Ranking minibinder variants against a bacterial UPF0175 family protein

The target is a bacterial UPF0175 family protein, or possibly one domain of it: MKTVEIELEDELTGVLLQLNQPLQLSIRELIVLELYRQGKISSGKAGQILNMPRFEFIHYASRLGIPFFAMTKEEWETEKEAIKAL

The starting minibinder is: SSEENARAIRELIRKVRAASRELRKTGSLEGFKKAIKRHLLDFPSKFSEDNPGATMIVKAGIKDFVHEIDEDPLQEAEWFIEDLRDALAML

Here is the predicted structure of the unmutated complex.
Amino acid sequence: MKTVEIELEDELTGVLLQLNQPLQLSIRELIVLELYRQGKISSGKAGQILNMPRFEFIHYASRLGIPFFAMTKEEWETEKEAIKAL
Amino acid sequence: SSEENARAIRELIRKVRAASRELRKTGSLEGFKKAIKRHLLDFPSKFSEDNPGATMIVKAGIKDFVHEIDEDPLQEAEWFIEDLRDALAML
């Protein structure tokens, strides 16, 4: 675990505290959810970072509108190219 | 058919497990990736996309596995096997 100091605007901090959970947890969840939405980390890695079972993370993200499968035909063609690049 | 899809998924599970065992034995990530590449390129010829739920799970599992394979290949393989078993349950 590494501690990093960052400055947050008072308005942003106020909004985050309205989530009724520790600030650190809220920040970690939001960062992980956005990285997952962008496809930068897998559902398994996201669950690992948040210390929750993978299936729990998948359901959590889905309730927030980030489905486990949200892939167009064009995006799947891109993923097929990623397989070839292995 | 549902039976053909189940056979294809079970075969892929066996191949991923075999690749994982070989990786544990040799430590060769390149050998692991080469085997996984071959299995994933071969899989579509054996799998029909006529079950949308199973297809969705398989494709999402493949995406997750391929994107993270360099970071933690053995753990990602286990999660991919979980996805494949979930896809079997949808058939």
């Amino acid at each position: 675990m590494k501690t990093v100091e960052i400055e947050l605007e008072d308005e942003l901090t106020g909004v985050l505290l309205q989530l009724n959970q520790p600030l650190q947890l809220s920040i970690r969840e939001l960062i992980v959810l956005e990285l997952y939405r962008q496809g930068k980390i897998s559902s398994g890695k996201a669950g690992q970072i948040l210390n929750m079972p993978r299936f729990e993370f998948i359901h959590y993200a889905s309730r927030l509108g980030i489905p486990f499968f949200a892939m167009t035909k064009e995006e799947w063609e891109t993923e097929k190219e990623a397989i070839k690049a292995l | 058919s549902s039976e053909e899809n189940a056979r294809a998924i079970r075969e892929l599970i066996r191949k991923v497990r075999a690749a994982s065992r070989e990786l544990r034995k040799t430590g060769s990530l390149e050998g692991f990736k080469k085997a996984i590449k071959r299995h994933l390129l071969d899989f579509p010829s054996k799998f029909s996309e006529d079950n949308p739920g199973a297809t969705m799970i398989v494709k999402a599992g493949i995406k997750d596995f391929v994107h993270e394979i360099d970071e933690d290949p053995l753990q990602e393989a286990e999660w991919f096997i979980e996805d494949l078993r979930d896809a079997l349950a949808m058939l």

Every structure and binding outcome here is predicted by computation, and none has been measured.

Step 1. What does D64L+H67Y do in the binder's third helix?

Prediction: The pair ranks worse, so the starting design remains the baseline, the best design so far. Binder D64 hydrogen-bonds to the side chain and backbone of target S43, and binder H67 to target E79. The variant cannot be placed reliably on the target, so the loss of these bonds is only a possible explanation.

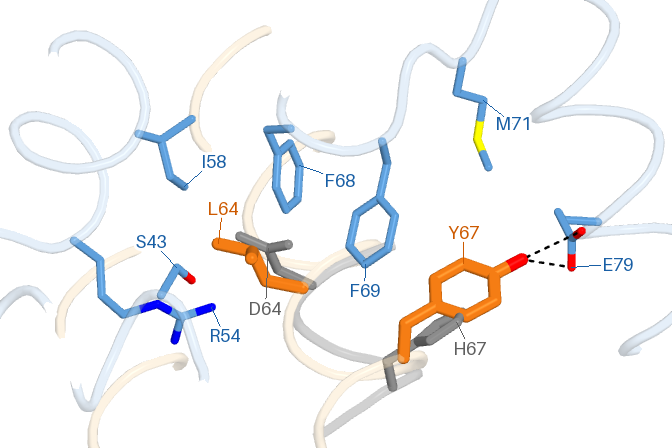
D64L+H67Y near target S43 and E79, with old side chains in gray, new ones in orange and target residues in blue. The close-ups each come from a single predicted structure, whose polar contacts are dashed; the description keeps to bonds found in a majority of the models.

Step 2. What about D64E alone?

Prediction: It ranks far better and becomes the baseline. Glutamate keeps the contacts with target S42 and S43, while adding a salt bridge to target R54 and contact with target F68. Its extra methylene probably lets the same negative charge reach the arginine without giving up the serine.

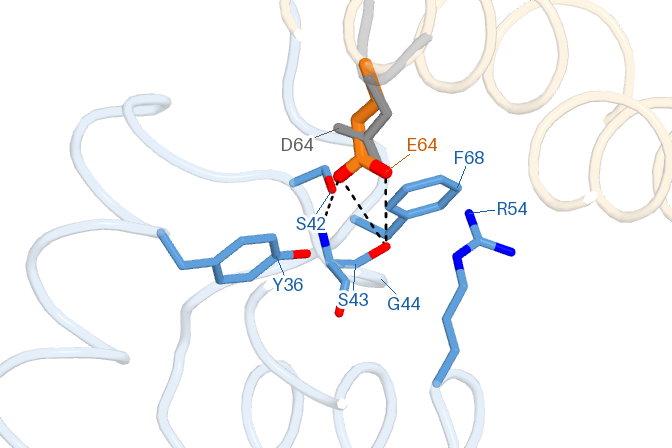
D64E with target S42, S43, R54 and F68.

Step 3. How does P44L+D86V fare?

Prediction: It is expected to help, and both edits join the baseline. In helix 2, binder P44 has no lasting contact with the target, whereas leucine rests against target W76. Removing a proline may also steady the helix. Position 86, in helix 4, makes no steady contact in either form here, so L44 is the likelier contributor, though neither edit is tested alone.

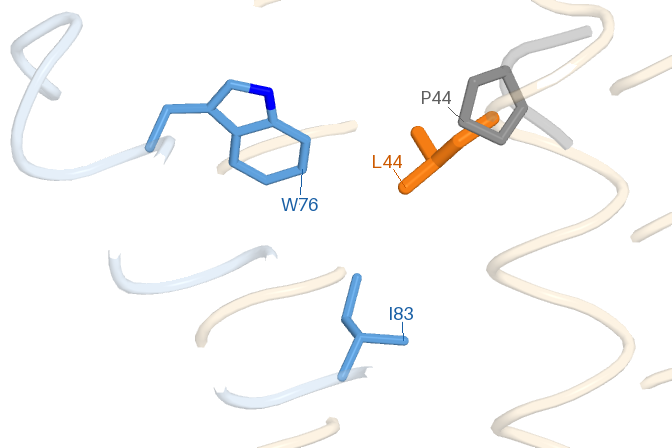
P44L with target W76 and I83.

Step 4. What happens with the aromatic pair V66W+Q75Y?

Prediction: This ranks far worse and is dropped. In helix 3, binder V66 sits against target A82 and L86, while tryptophan meets I83 and L86. In helix 4, Q75 only grazes target Q48, while tyrosine leans on it and hydrogen-bonds to the target's G44 backbone. However, binder M56, I62 and W79 all lose contacts, suggesting that the added bulk disturbs the surrounding fit.

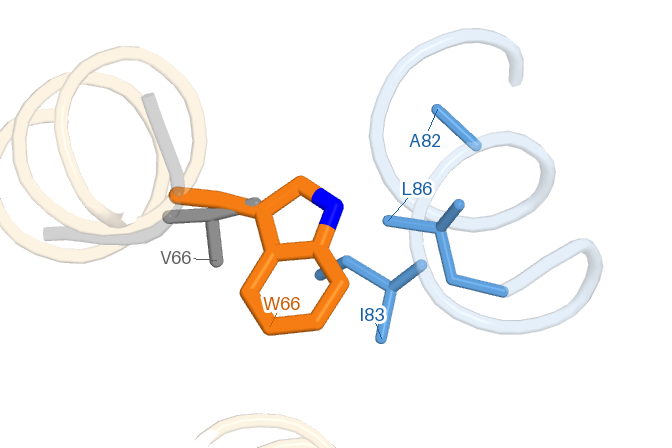
V66W with target A82, I83 and L86.

Step 5. Where does K37I+K63Q+E76H land?

Prediction: It ranks worse, leaving the baseline in place. In helix 2, isoleucine keeps K37's contact with target L86 but loses target K84, including a hydrogen bond to its backbone. Binder Q63 still meets target M71 and E79, and binder H76 still bonds to target S42. The lost bond or the altered charges could be responsible.

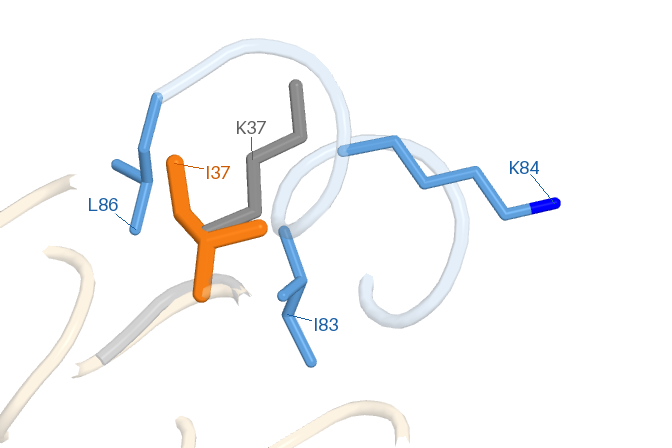
K37I with target I83, K84 and L86.

Step 6. What is the effect of E64I?

Prediction: It is expected to hurt badly, so E64 stays. Isoleucine still touches target S42, but a hydrocarbon side chain cannot replace the hydrogen bonds to target S43 or the salt bridge to target R54. This patch appears to need a polar, negatively charged partner.

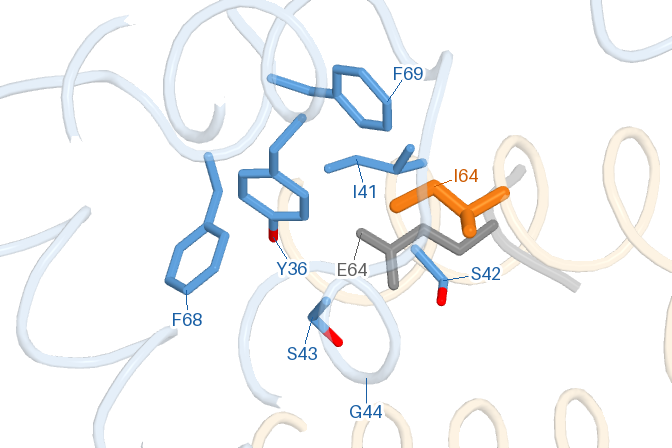
E64I with target S42, S43 and F68.

Step 7. How does L41S+E64K+E68D compare with the baseline?

Prediction: It ranks far worse and is set aside. Binder K64 trades glutamate's whole network for contact with target Y36. Binder S41 only brushes target I83, where leucine sat closely, and the shorter D68 loses its hold on target S42. A positive charge near target R54 is a plausible culprit, though all three edits may contribute.

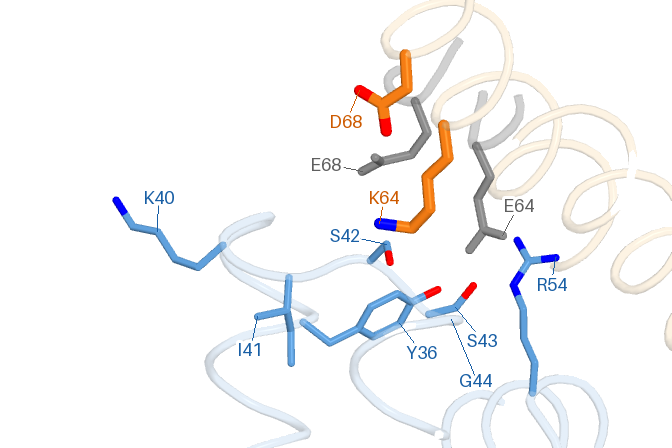
E64K+E68D with target Y36, S42, S43 and R54.

Step 8. What follows from E64M+H67D?

Prediction: These edits are expected to hurt a great deal, and neither is kept. Methionine retains only the contact with target S42, much as isoleucine did. At binder position 67, a hydrogen bond to target E79 gives way to a negative charge beside that same acid, which probably adds repulsion.

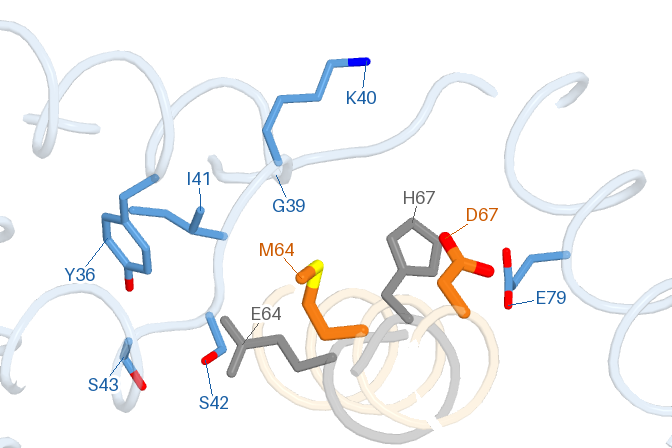
E64M+H67D with target S42, S43 and E79.

Step 9. What does L40W do in helix 2?

Prediction: The variant ranks worse, so L40 remains. Both side chains lie against target I83, and the larger ring finds no new partner. Elsewhere, binder D72 loses its salt bridge to target K45. The bulk may shift the binder, but the local contacts do not explain the result.

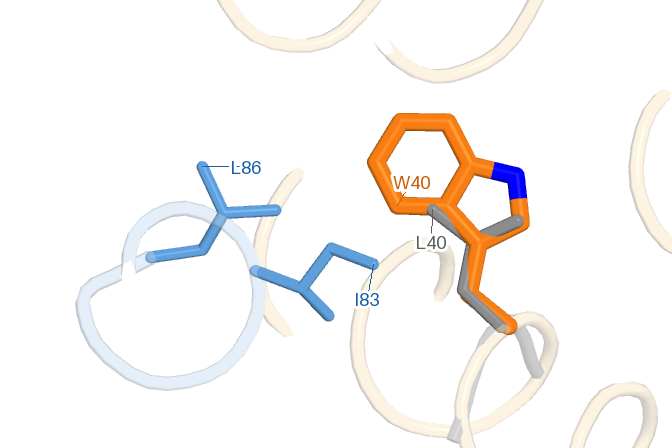
L40W with target I83 and L86.

Step 10. How does the design respond to K59A in helix 3?

Prediction: The ranking is about level, and the baseline keeps K59. Alanine touches target M71 and W76 just as lysine does, which suggests that the long chain and its charge add little here.

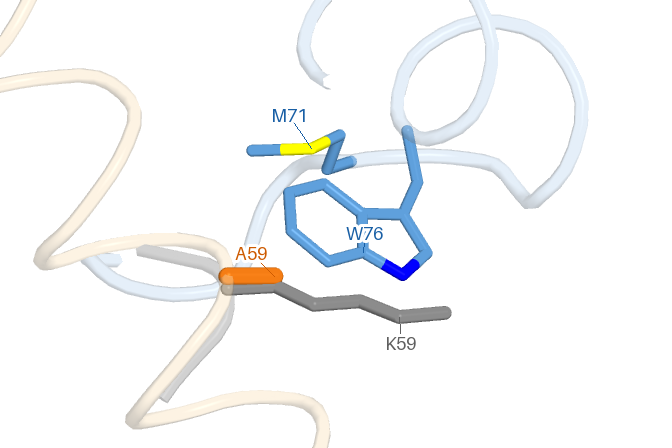
K59A with target M71 and W76.

Step 11. What comes of D83L in helix 4?

Prediction: It is expected to hurt and is not carried forward. Leucine preserves contact with target F68 but gives up aspartate's salt bridge to target R54. Binder E76 pairs with that arginine instead, losing its hydrogen bond to target S42. The rearrangement apparently fails to make up for the missing acid.

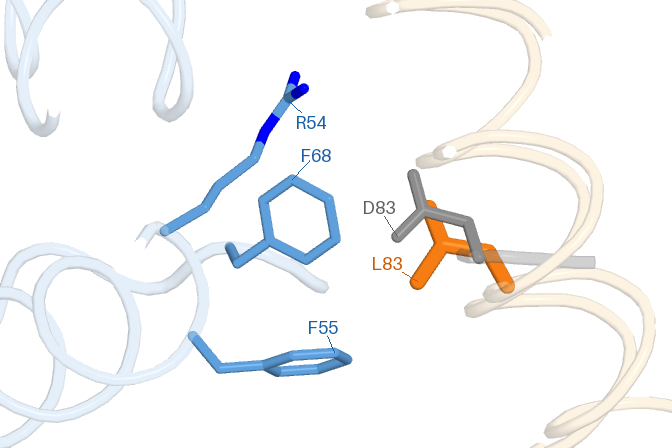
D83L with target R54, F55 and F68.

Step 12. What about the loop edits E49I+D72I?

Prediction: Together they rank far worse, and the baseline holds. Before the edits, binder E49 skims target W76 and binder D72 forms a salt bridge with target K45. The variant has no trustworthy modelled placement, so its contacts cannot be read. Losing the bridge or making the loops more hydrophobic could each play a part.

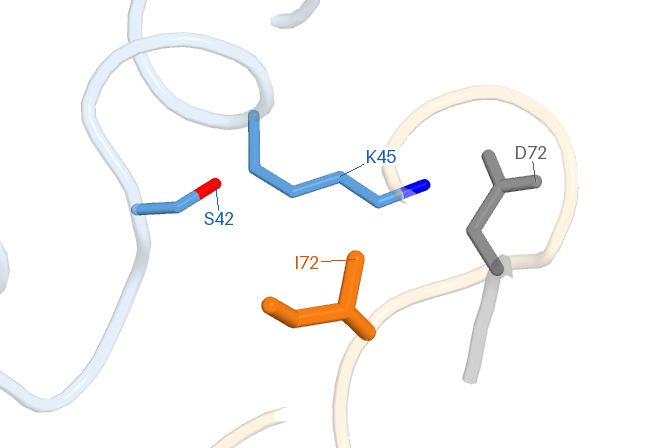
D72I, overlaid on the earlier design's pose, with target S42 and K45.

Step 13. Where does K37I+K59L+E68F rank?

Prediction: It ranks about the same, and none of the edits is adopted. In helix 3, binder F68 spreads across target K40, I41 and S42, where glutamate met only S42. Meanwhile binder I37 loses target K84, and L59 keeps target W76 but loses M71. Gains and losses may cancel, or each may be small.

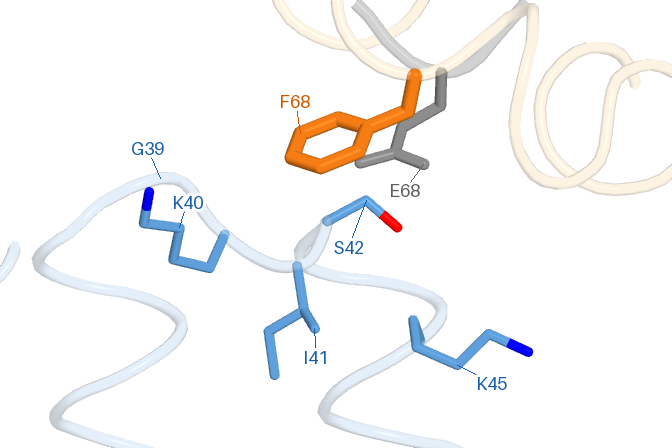
E68F with target K40, I41 and S42.

Step 14. What does W79Q change in helix 4?

Prediction: It is expected to hurt severely, so the tryptophan stays. Binder W79 lies across target G44, Q48 and R54, while glutamine reaches only R54. A broad, flat ring probably suits the surface left open by a glycine and flanked by long side chains. A new hydrogen bond from binder Q75 to target Q48 does not compensate.

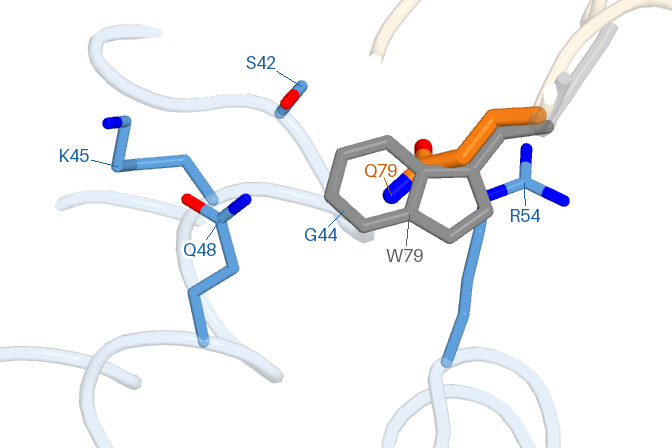
W79Q with target G44, Q48 and R54.

Step 15. How does K37E+K59N+E68I fare?

Prediction: The combination ranks better, and all three edits enter the baseline. Binder E37 loses the backbone hydrogen bond to target K84 but now touches target I83 as well as K84 and L86, and its charge may suit that lysine. Binder I68 adds a hydrophobic contact with target I41 while keeping S42. Binder N59 holds target W76 and lets go of M71. No single edit can be given the credit.

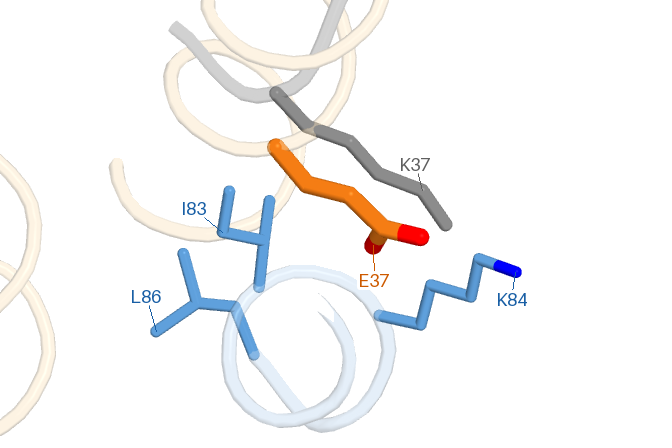
K37E with target I83, K84 and L86.

Step 16. What is the effect of L44F?

Prediction: Phenylalanine ranks worse, and leucine is retained. Binder L44 now contacts target W76 and K80, and the ring adds target I83. Yet binder L41 loses that same I83, while binder I57 and E64 lose target F69 and F68, respectively. The larger residue seems to gain its contact at the expense of others.

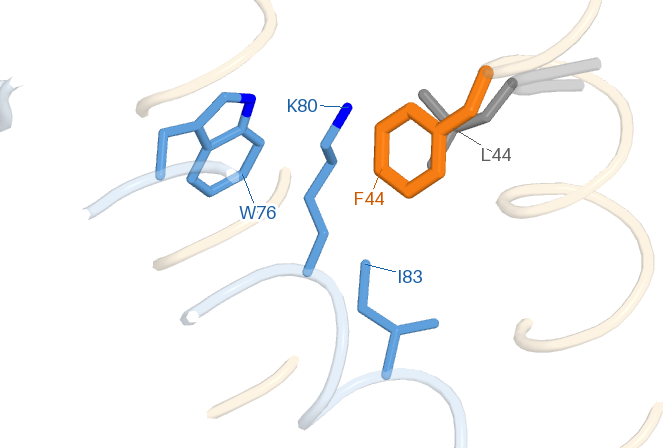
L44F with target W76, K80 and I83.

Step 17. What happens with M56Q+N59K in helix 3?

Prediction: Little change is expected, and the baseline stands. Glutamine makes only glancing contact with target F69, where methionine rested, and the restored lysine touches target M71 as well as W76. This hints that N59 is not the main source of the gain in step 15, though the two edits could offset each other.

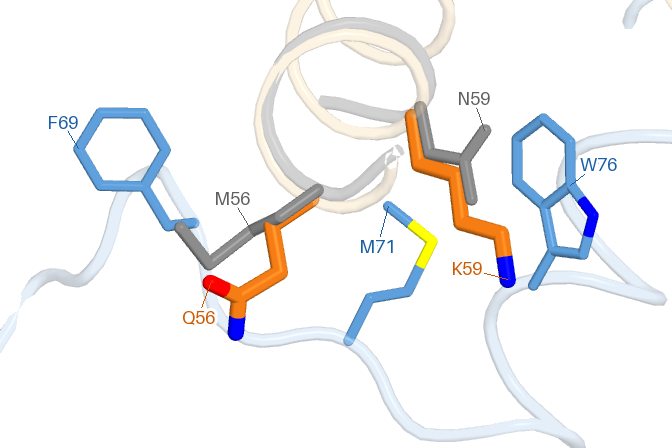
M56Q+N59K with target F69, M71 and W76.

Step 18. How does N59E compare?

Prediction: The ranking is essentially unchanged, so N59 stays. Glutamate keeps the contact with target W76 and adds a hydrogen bond to it. Such a bond may bring little when it merely replaces bonds to water.

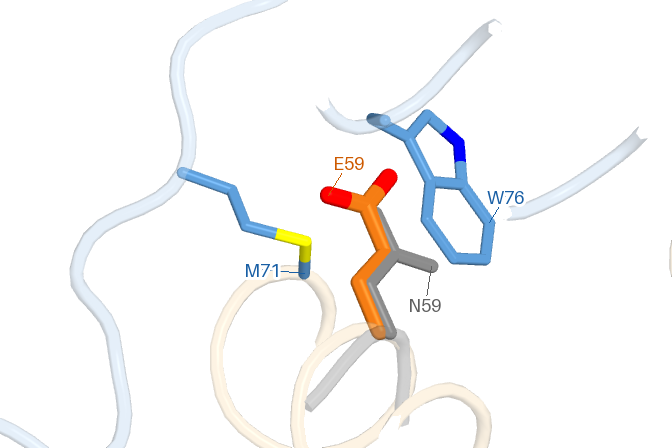
N59E with target M71 and W76.

The best design overall is the baseline from step 15, which carries K37E+P44L+K59N+D64E+E68I+D86V and ranks far better than the start, with a confidently predicted interface: SSEENARAIRELIRKVRAASRELRKTGSLEGFKKAIERHLLDFLSKFSEDNPGATMIVNAGIKEFVHIIDEDPLQEAEWFIEDLRVALAML

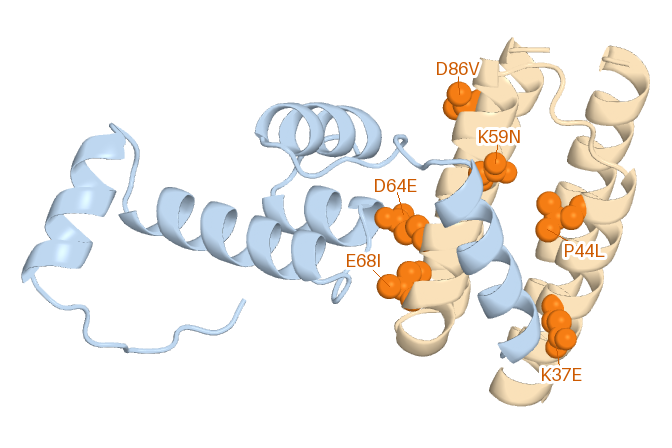
The whole final complex, with the target in pale blue, the binder in pale orange and side chains that differ from the start as orange spheres.

The predictions favor, above all, acidic side chains facing target S43 and R54. Glutamate at binder position 64 reaches both and ranks far above the shorter aspartate, while every variant with a hydrophobic or positive residue there falls behind. Binder E82 and D83 also pair with target R54, and replacing D83 with leucine is expected to hurt. Nearby, binder position 79 favors a broad tryptophan ring over target G44, K45, Q48 and R54.

Along the target helix from W76 to K84, and at L86 just beyond it, the predictions favor medium-sized aliphatic side chains: binder L40, L41, L44, I62 and V66, with H67 hydrogen-bonding to target E79. Binder E37 and I68 are supported only as part of a combination, and position 59 tolerates small, polar and charged residues alike.

The changes to avoid are removing the acids at binder positions 64 and 83, giving up the ring at 79, and putting larger aromatics at 40 or 44. Combined edits also caution against tryptophan at 66, an acid at 67 and hydrophobic residues at loop positions 49 and 72. In these predictions, matching the target's charge and spacing counts for more than adding bulk.